A lysine on one helix of the target stood out in this site, because the starting binder met it with a salt bridge, a hydrogen bond and nonpolar contacts all at once. The target was a bacterial transposase IS200-like domain-containing protein, and the binder was a 76-residue minibinder with three helices.

Target sequence: MPYRKFPPDKGNFYHIYNRSVGQQTIFTCYRDYERALETLNFYSFDKPGIRFSHFYRLNPKEKDNFLNKLEREHTRIMDIIAFCFMPTHIHFAFKEIRDDGITTFMRKFQDSYAKYFNTKYKRVGALFQSMFKAERVLDDKSLVYVVNYIHLNPLKAGIVKTLKDLENYQGCSWTDYIGRRKLNFLNKSHILKQFKNRNDFATSSYSPNYNI

Starting binder sequence: MLTREEKLVNVIVIHEYMSFAMYLLSRKGPDEEDIKAYREMKEIYKKAPSANLEELKEIKKELSEIHDKNEERVFR

Predicted structure:
């Protein structure tokens, strides 16, 4: 995967995606999505201080306390702007903060989630294709397009049938952008700064613009 | 599902297909295939404002065919 450092004032925004091997379904139930979200949050920090396997064994209160401590005391290796966990593939919009941050994150996320999935479903072999794809997002308008693309994937693919179902799709960050969930690791500011408020953003995402 | 709701979902999906087409142009160095896909999708998208539900379903189908081919190419 090619990598190029950009000046800080231009930003290093990326659309990241990968597919499962052989179009294998990789998110099958609520707990699979829950694990993916925990893995996403945990590996977005540069130095969590414990192994993920130790973190995972903590009870819910201990997990919350640990993650809150990381939020206060540690630096993320990238901003998580948007995500979608589709049954057979994943999409992210990231702003890279650390050199190699996205590559490091993707390796750890995919290795960790694949181990979980293989153990749970008594499977062997690679879960994700060997090379994730990264496309640089060049400006704010393009970032809005990418985020809308990511958020609307479940509706486009027919995984959800209604806007209400989309608003409740656990695997998609749309739920957070409309205020139905509040994931502390999701950075909405790069998008929402371009709109009057979240309702203005949501309206723009749903309203067809036939004059394009 | 109510007809009005069905129409709205088709319109949103059609809008998303057009957003994908615009994304192809925002890629680093869009190639001839990106530009061709954008132009084709834009012409189909222009039919949507005057379309009834059955026509919207056909527009969505036409867009999905171009979209799926180009999504496959981009993710390769």
């Amino acid at each position: 995967m090619p990598y190029r450092k950009f000046p800080p004032d231009k930003g290093n925004f990326y659309h990241i995606y990968n597919r499962s091997v052989g179009q294998q379904t990789i998110f099958t139930c609520y707990r699979d999505y829950e694990r993916a979200l925990e893995t996403l949050n945990f590996y977005s920090f540069d130095k969590p201080g414990i192994r993920f396997s130790h973190f995972y064994r903590l009870n819910p209160k201990e997990k919350d306390n640990f993650l809150n401590k990381l939020e206060r005391e540690h630096t993320r290796i990238m901003d998580i702007i948007a995500f979608c966990f589709m049954p057979t593939h994943i999409h992210f919009a990231f702003k890279e903060i650390r050199d190699d941050g996205i590559t490091t994150f993707m390796r750890k996320f995919q290795d960790s989630y694949a181990k979980y999935f293989n153990t749970k479903y008594k499977r062997v072999g690679a879960l994700f294709q060997s090379m994730f794809k990264a496309e640089r997002v060049l400006d704010d308008k393009s970032l809005v397009y990418v985020v809308n693309y990511i958020h609307l994937n479940p509706l486009k693919a027919g995984i959800v049938k209604t806007l209400k179902d989309l608003e409740n799709y656990q695997g998609c960050s749309w739920t957070d952008y409309i205020g139905r969930r509040k994931l502390n690791f999701l950075n909405k500011s790069h998008i929402l700064k371009q709109f009057k408020n979240r309702n203005d953003f949501a309206t723009s995402s749903y309203s067809p613009n036939y004059n394009i | 599902m109510l007809t009005r709701e069905e129409k709205l979902v088709n319109v949103i999906v059609i809008h998303e297909y057009m957003s994908f087409a615009m994304y192809l142009l925002s890629r680093k160095g869009p190639d001839e295939e990106d530009i061709k896909a954008y132009r084709e999708m834009k012409e189909i998208y222009k039919k949507a404002p005057s379309a009834n539900l059955e026509e919207l379903k056909e527009i969505k189908k036409e867009l999905s065919e171009i979209h799926d081919k180009n999504e496959e190419r981009v993710f390769r």

All structures and binding outcomes here were predicted by computer, and none was measured.

That lysine, target K156, paired with binder E16 and was surrounded by binder V13, Y17 and H67. The binder's first helix ran from a nonpolar patch at target L152, L155, L163 and Y206 to target Y145 and V146, and in the following loop, binder R27 paired with target E135.

## Round 1: M22L and F75A

Together, M22L and F75A sharply reduced predicted binding. Binder M22, in the first helix, had rested against target Y145 and I212, while F75, in the third, had only grazed target Y17, K133 and Y149. The variant could not be placed reliably on the target, and the effects of the two changes could not be separated.

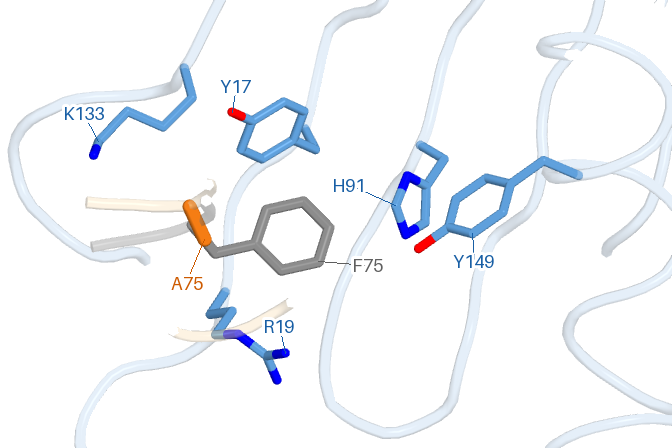
F75A laid onto the earlier design's pose, with the old side chain in gray, the new one in orange and target residues including Y17, K133 and Y149 in blue. Only one of the repeated predictions is pictured each time, with dashes for its possible hydrogen bonds; the discussion ignores those that don't recur across predictions.

## Round 2: K42I

With K42I, in the second helix, predicted affinity was lower. The lysine had made only glancing contact with target I212, and isoleucine settled against it. That added nonpolar contact did not explain the loss.

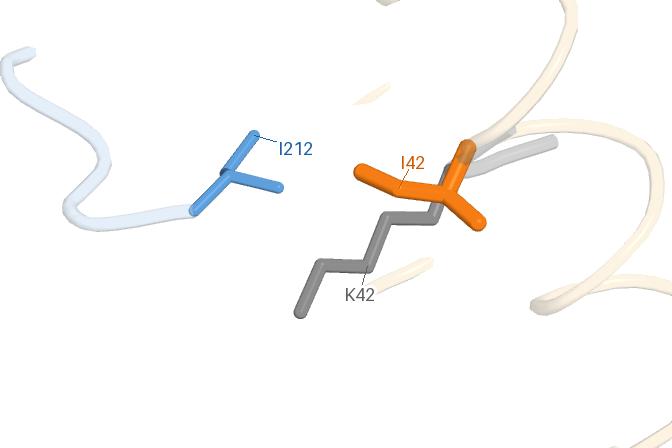
K42I beside target I212.

## Round 3: K7L, H15D, E16Y and R76E

Computed binding went down with K7L, H15D, E16Y and R76E. Binder Y16 gained a hydrogen bond to target N153 but gave up the salt bridge to target K156, which also lost its contacts with binder H67. Binder D15 stayed against target P208, E76 made a backbone hydrogen bond with target K133, and position 7 had no lasting contact either way. Removing the lysine's charged partner was a plausible cost, though it was not tested alone.

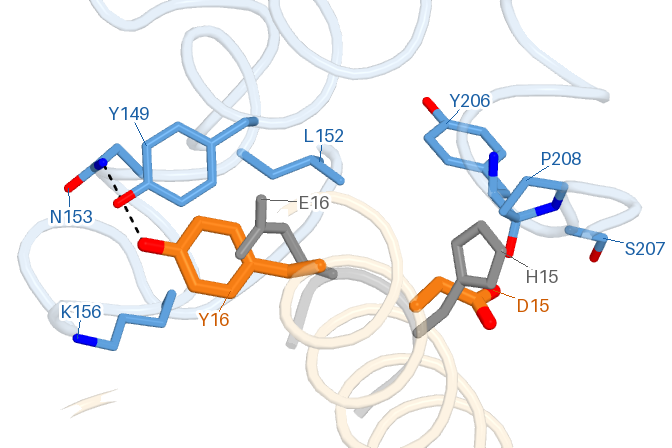
E16Y and H15D among target residues including Y149, N153, K156 and P208.

## Round 4: F20Y and H67Y

The predicted effect of F20Y with H67Y was negative. Binder F20 had lacked a steady partner, and H67 had hydrogen-bonded to target K156. Both new tyrosines leaned on target Y149, with Y67 hydrogen-bonding to it. The rings may have crowded each other there, or offered too little to replace the contact with the lysine.

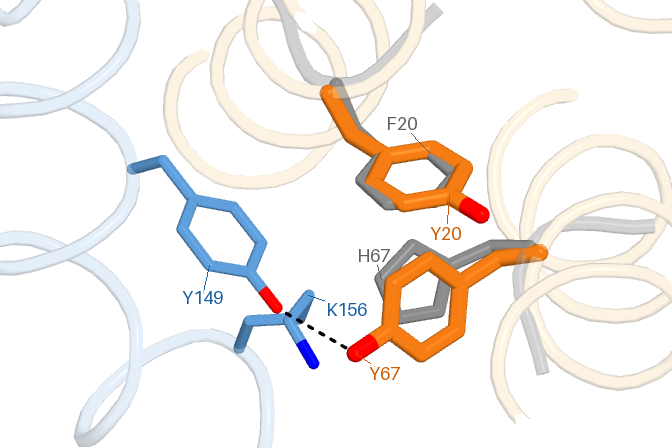
H67Y and F20Y near target Y149 and K156.

## Round 5: V9F, P49M, F75I and R76W

The set V9F, P49M, F75I and R76W was predicted to diminish binding. Binder F9 reached target K161 as well as L155, M49 found target Y210, I75 met target Y17, and W76 spread over target Y17, N18, R19, H89 and H91. However, binder L8, I12 and V13 lost touch with target L163, L152 and L155, respectively. Gains at the edges may have come at the expense of the first helix's fit.

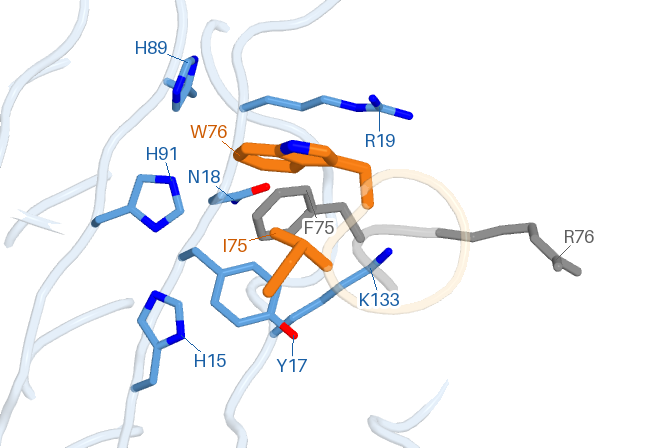
F75I and R76W with target residues including Y17, R19, H89 and H91.

## Round 6: I12L

On its own, I12L reduced predicted binding. This first-helix side chain kept target L163 and Y206 as neighbors but traded target L152 for L155. Isoleucine and leucine are equal in size and differ in where they branch, so the patch appeared sensitive to shape.

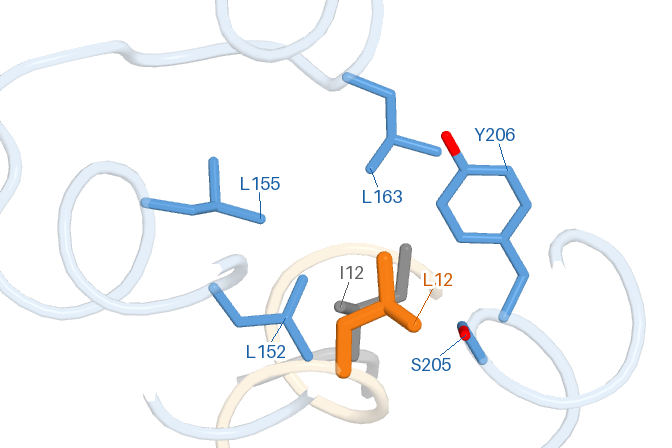
I12L amid target L152, L155, L163 and Y206.

## Round 7: R27Q and H67F

R27Q and H67F left predicted binding essentially unchanged and were not kept. Neutral Q27 lost the binder's salt bridge to target E135. Binder F67 could not hydrogen-bond to target K156, but lay against it and target Y149. Either those polar links contributed little, or the new ring contact offset their loss.

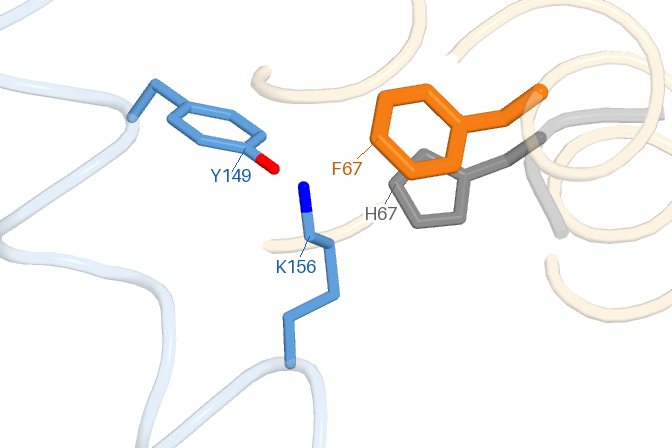
H67F next to target Y149 and K156.

## Round 8: I12R, E16W, Y23F and F75L

Predicted affinity was lower after I12R, E16W, Y23F and F75L. Binder R12 and W16 hydrogen-bonded to the backbone of target Y206 and Y149, respectively, F23 added contact with target E135, and L75 stayed marginal. The salt bridge to target K156 vanished, as did binder H67's hold on that lysine and V13's contact with target L155. As in round 3, an aromatic residue at position 16 accompanied a loss, hinting that glutamate suited the spot better.

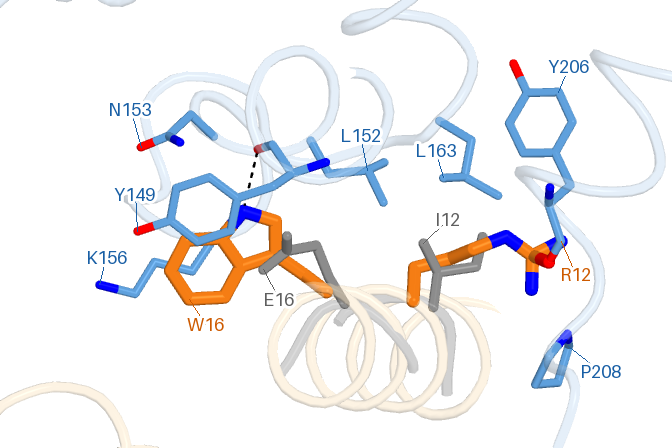
E16W and I12R with target residues including Y149, K156, L163 and Y206.

## Round 9: V9K and S19L

V9K and S19L, both in the first helix, sent computed binding steeply down. Binder V9 had sat against target L155, and S19 had just brushed target Y145. No dependable bound arrangement emerged for the variant. A charge facing the target's leucine may have been unfavorable, but this round alone could not assign the loss.

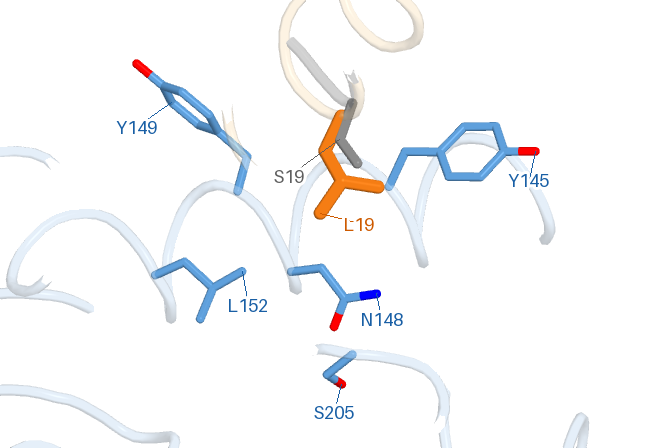
S19L near target Y145, N148, Y149 and L152.

## Round 10: L8Q, V11A, F20M and Y23F

L8Q, V11A, F20M and Y23F had a strongly negative predicted effect. Binder L8 had touched target L163 and Y23 had touched target V146, whereas V11 and F20 had no consistent partners. The new complex was too uncertain to interpret. Putting polar glutamine against a leucine was one possible cause among these first-helix changes.

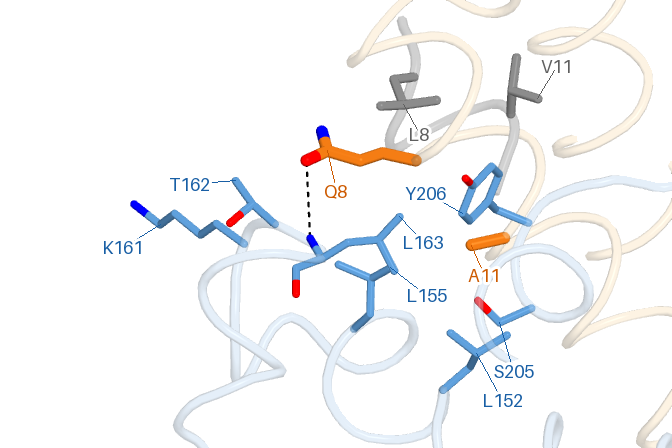
L8Q and V11A with target residues including L155, T162, L163 and Y206.

## Round 11: V74D and F75D

With V74D and F75D, at the end of the third helix, predicted affinity was far lower. Binder V74 had no regular contact and F75 only faint ones, so the old contacts did not account for the drop, and the variant gave no trustworthy pose. Adjacent aspartates might have destabilized the helix, since they repel each other and form helices poorly.

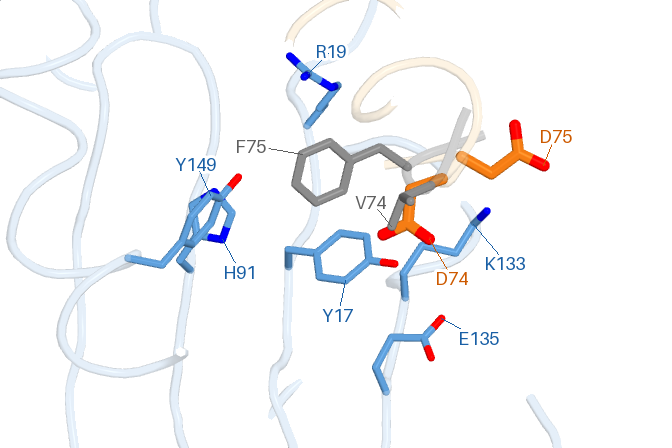
F75D and V74D laid onto the earlier design's pose, near target Y17, R19, K133, E135 and Y149.

## Round 12: V11W and V13E

V11W and V13E were predicted to diminish binding greatly. Binder V13 had nestled against target L155 and K156, while V11 had no stable contact. The variant's position on the target remained unresolved. A charge beside the leucine or the bulk of tryptophan could each have disturbed the first helix's seating.

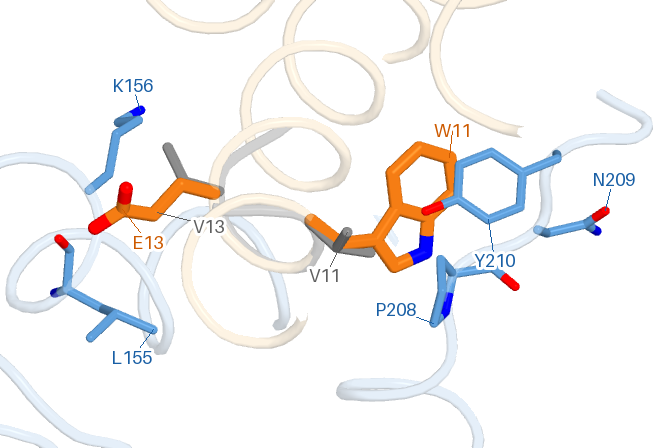
V11W and V13E laid onto the earlier design's pose, beside target L155, K156, P208 and Y210.

## Round 13: S19L

Predicted binding held about level with S19L alone, and the starting sequence remained the best design so far. Leucine made fuller contact with target Y145 and reached N148, and binder F75 engaged target K133. Against that, target K156 lost its salt bridge with binder E16 and its close packing with H67. The result suggested that the loss in round 9 came from V9K, alone or in combination with S19L.

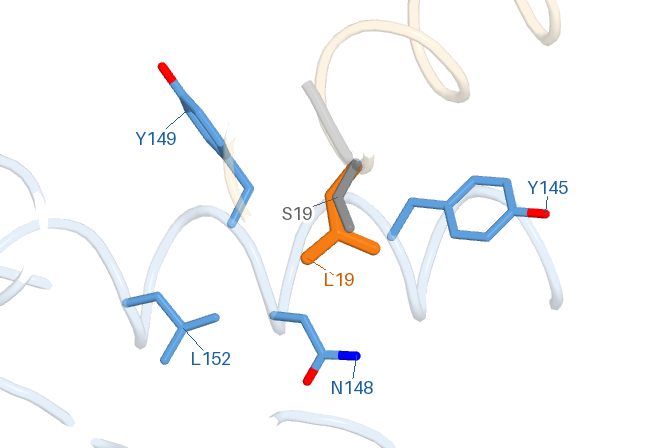
S19L alongside target Y145, N148, Y149 and L152.

## Round 14: I12R, S19N, K28E and P30Y

I12R, S19N, K28E and P30Y improved predicted binding, and all four were carried forward in the best design so far. In the loop after the first helix, binder K28 had lacked a steady partner, but E28 formed a salt bridge and a backbone-to-backbone hydrogen bond with target R136. Binder S26 made a similar backbone bond with target L138, which Y30 skimmed. Binder N19 hydrogen-bonded to the backbone of target Y145.

At the nonpolar patch, binder R12 kept only target L163, and L8, V9 and V13 lost contacts with the target's leucines. The new polar links may have outweighed that loosening, although no single change could be credited.

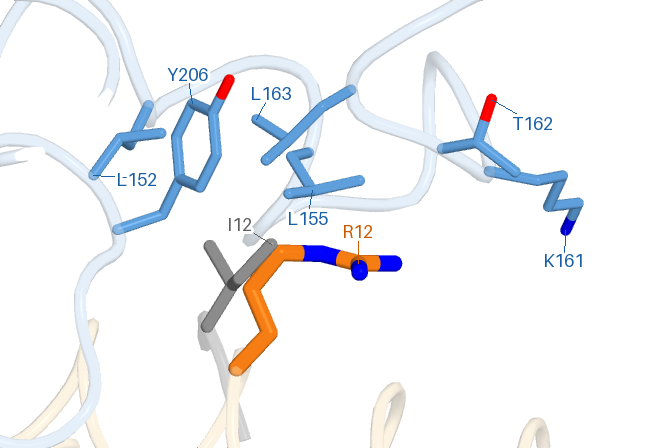
I12R with target residues including L152, L155, L163 and Y206.

## Round 15: M22V

Made on the new best design so far, M22V greatly reduced predicted binding. Valine still touched target Y145, as methionine had. However, binder Y23 came away from target H15 and Y149, and S26 lost its backbone bond to target L138, even as binder V13 and E16 gained contacts. The shorter, branched side chain may have shifted the helix. A preference for flexible, unbranched methionine would also fit the result with M22L in round 1.

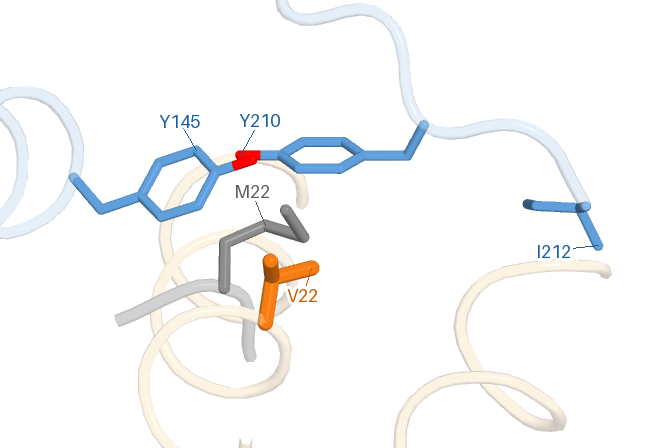
M22V beside target Y145, Y210 and I212.

## Round 16: Y23M and R27F

Computed binding went up sharply with Y23M and R27F, and both joined the best design so far. Binder Y23 had hydrogen-bonded to target H15, and R27 had paired with target E135. Afterward, M23 lay along target Y145, V146 and Y149, while F27 covered target H15, E135, V137 and V146. Binder N19 also gained a hydrogen bond to target N148. The slimmer methionine may have made room for the phenyl ring on a partly nonpolar surface, but neither change was tried alone.

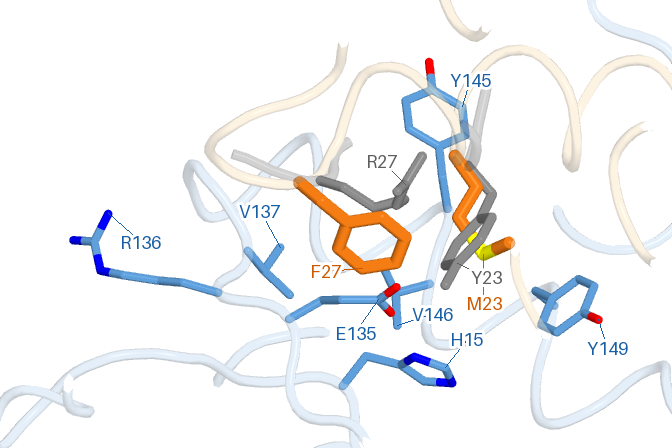
R27F and Y23M with target residues including H15, E135, V137, Y145, V146 and Y149.

## Round 17: R12V

R12V was predicted to boost binding and was kept. Valine touched target L155, L163 and Y206, just as arginine had in the preceding design. Around it, binder L8 regained target L163, and V9 and V13 regained target L155, while binder V11 and H15 gave up some contacts with the target's C-terminal stretch. A small nonpolar side chain probably let this end of the helix settle back onto the leucines.

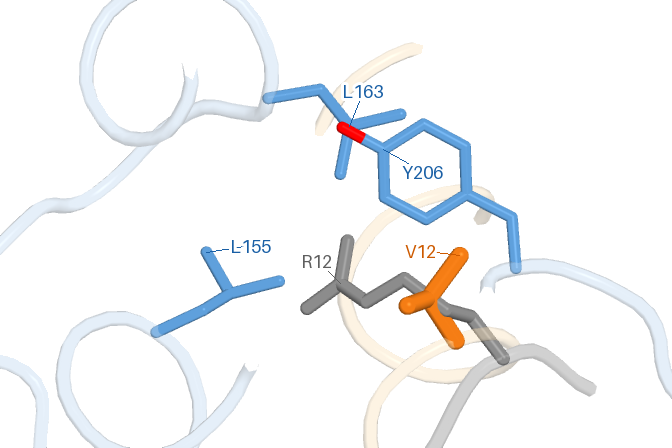
R12V against target L155, L163 and Y206.

## The final design and what the predictions favor

The best design overall came from round 17. It carried I12V, S19N, Y23M, R27F, K28E and P30Y relative to the start, with far higher predicted affinity and a confidently modelled interface.

Final binder sequence: MLTREEKLVNVVVIHEYMNFAMMLLSFEGYDEEDIKAYREMKEIYKKAPSANLEELKEIKKELSEIHDKNEERVFR

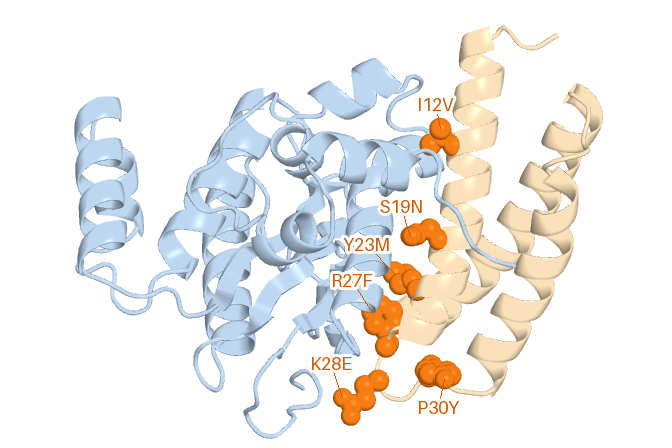
The whole final complex, with the target in pale blue, the binder in pale orange and the side chains that differ from the start as orange spheres.

The predictions favored an interface carried by the binder's first helix and the loop after it. Nonpolar binder L8, V9, V12 and V13 covered target L155, L163 and Y206. At position 12, isoleucine did better than leucine and valine better than arginine, though valine and isoleucine were never compared directly. Binder E16 supplied the charged partner for target K156, N19 a hydrogen bond to the backbone of target Y145, and M22 and M23 flexible nonpolar cover around target Y145 and V146. In the loop, the favored combination placed aromatic F27 over target V137 and V146 and acidic E28 beside target R136. Support for binder positions 16, 19, 23, 27 and 28 came from grouped changes.

The predictions argued against valine at binder position 22 and isoleucine at 42. Less directly, they disfavored charged or polar residues at 8, 9 and 13, aromatics at 16, and aspartates at 74 and 75. Above all, they favored keeping the first helix seated and the loop paired with the target's backbone over simply adding contacts with larger side chains.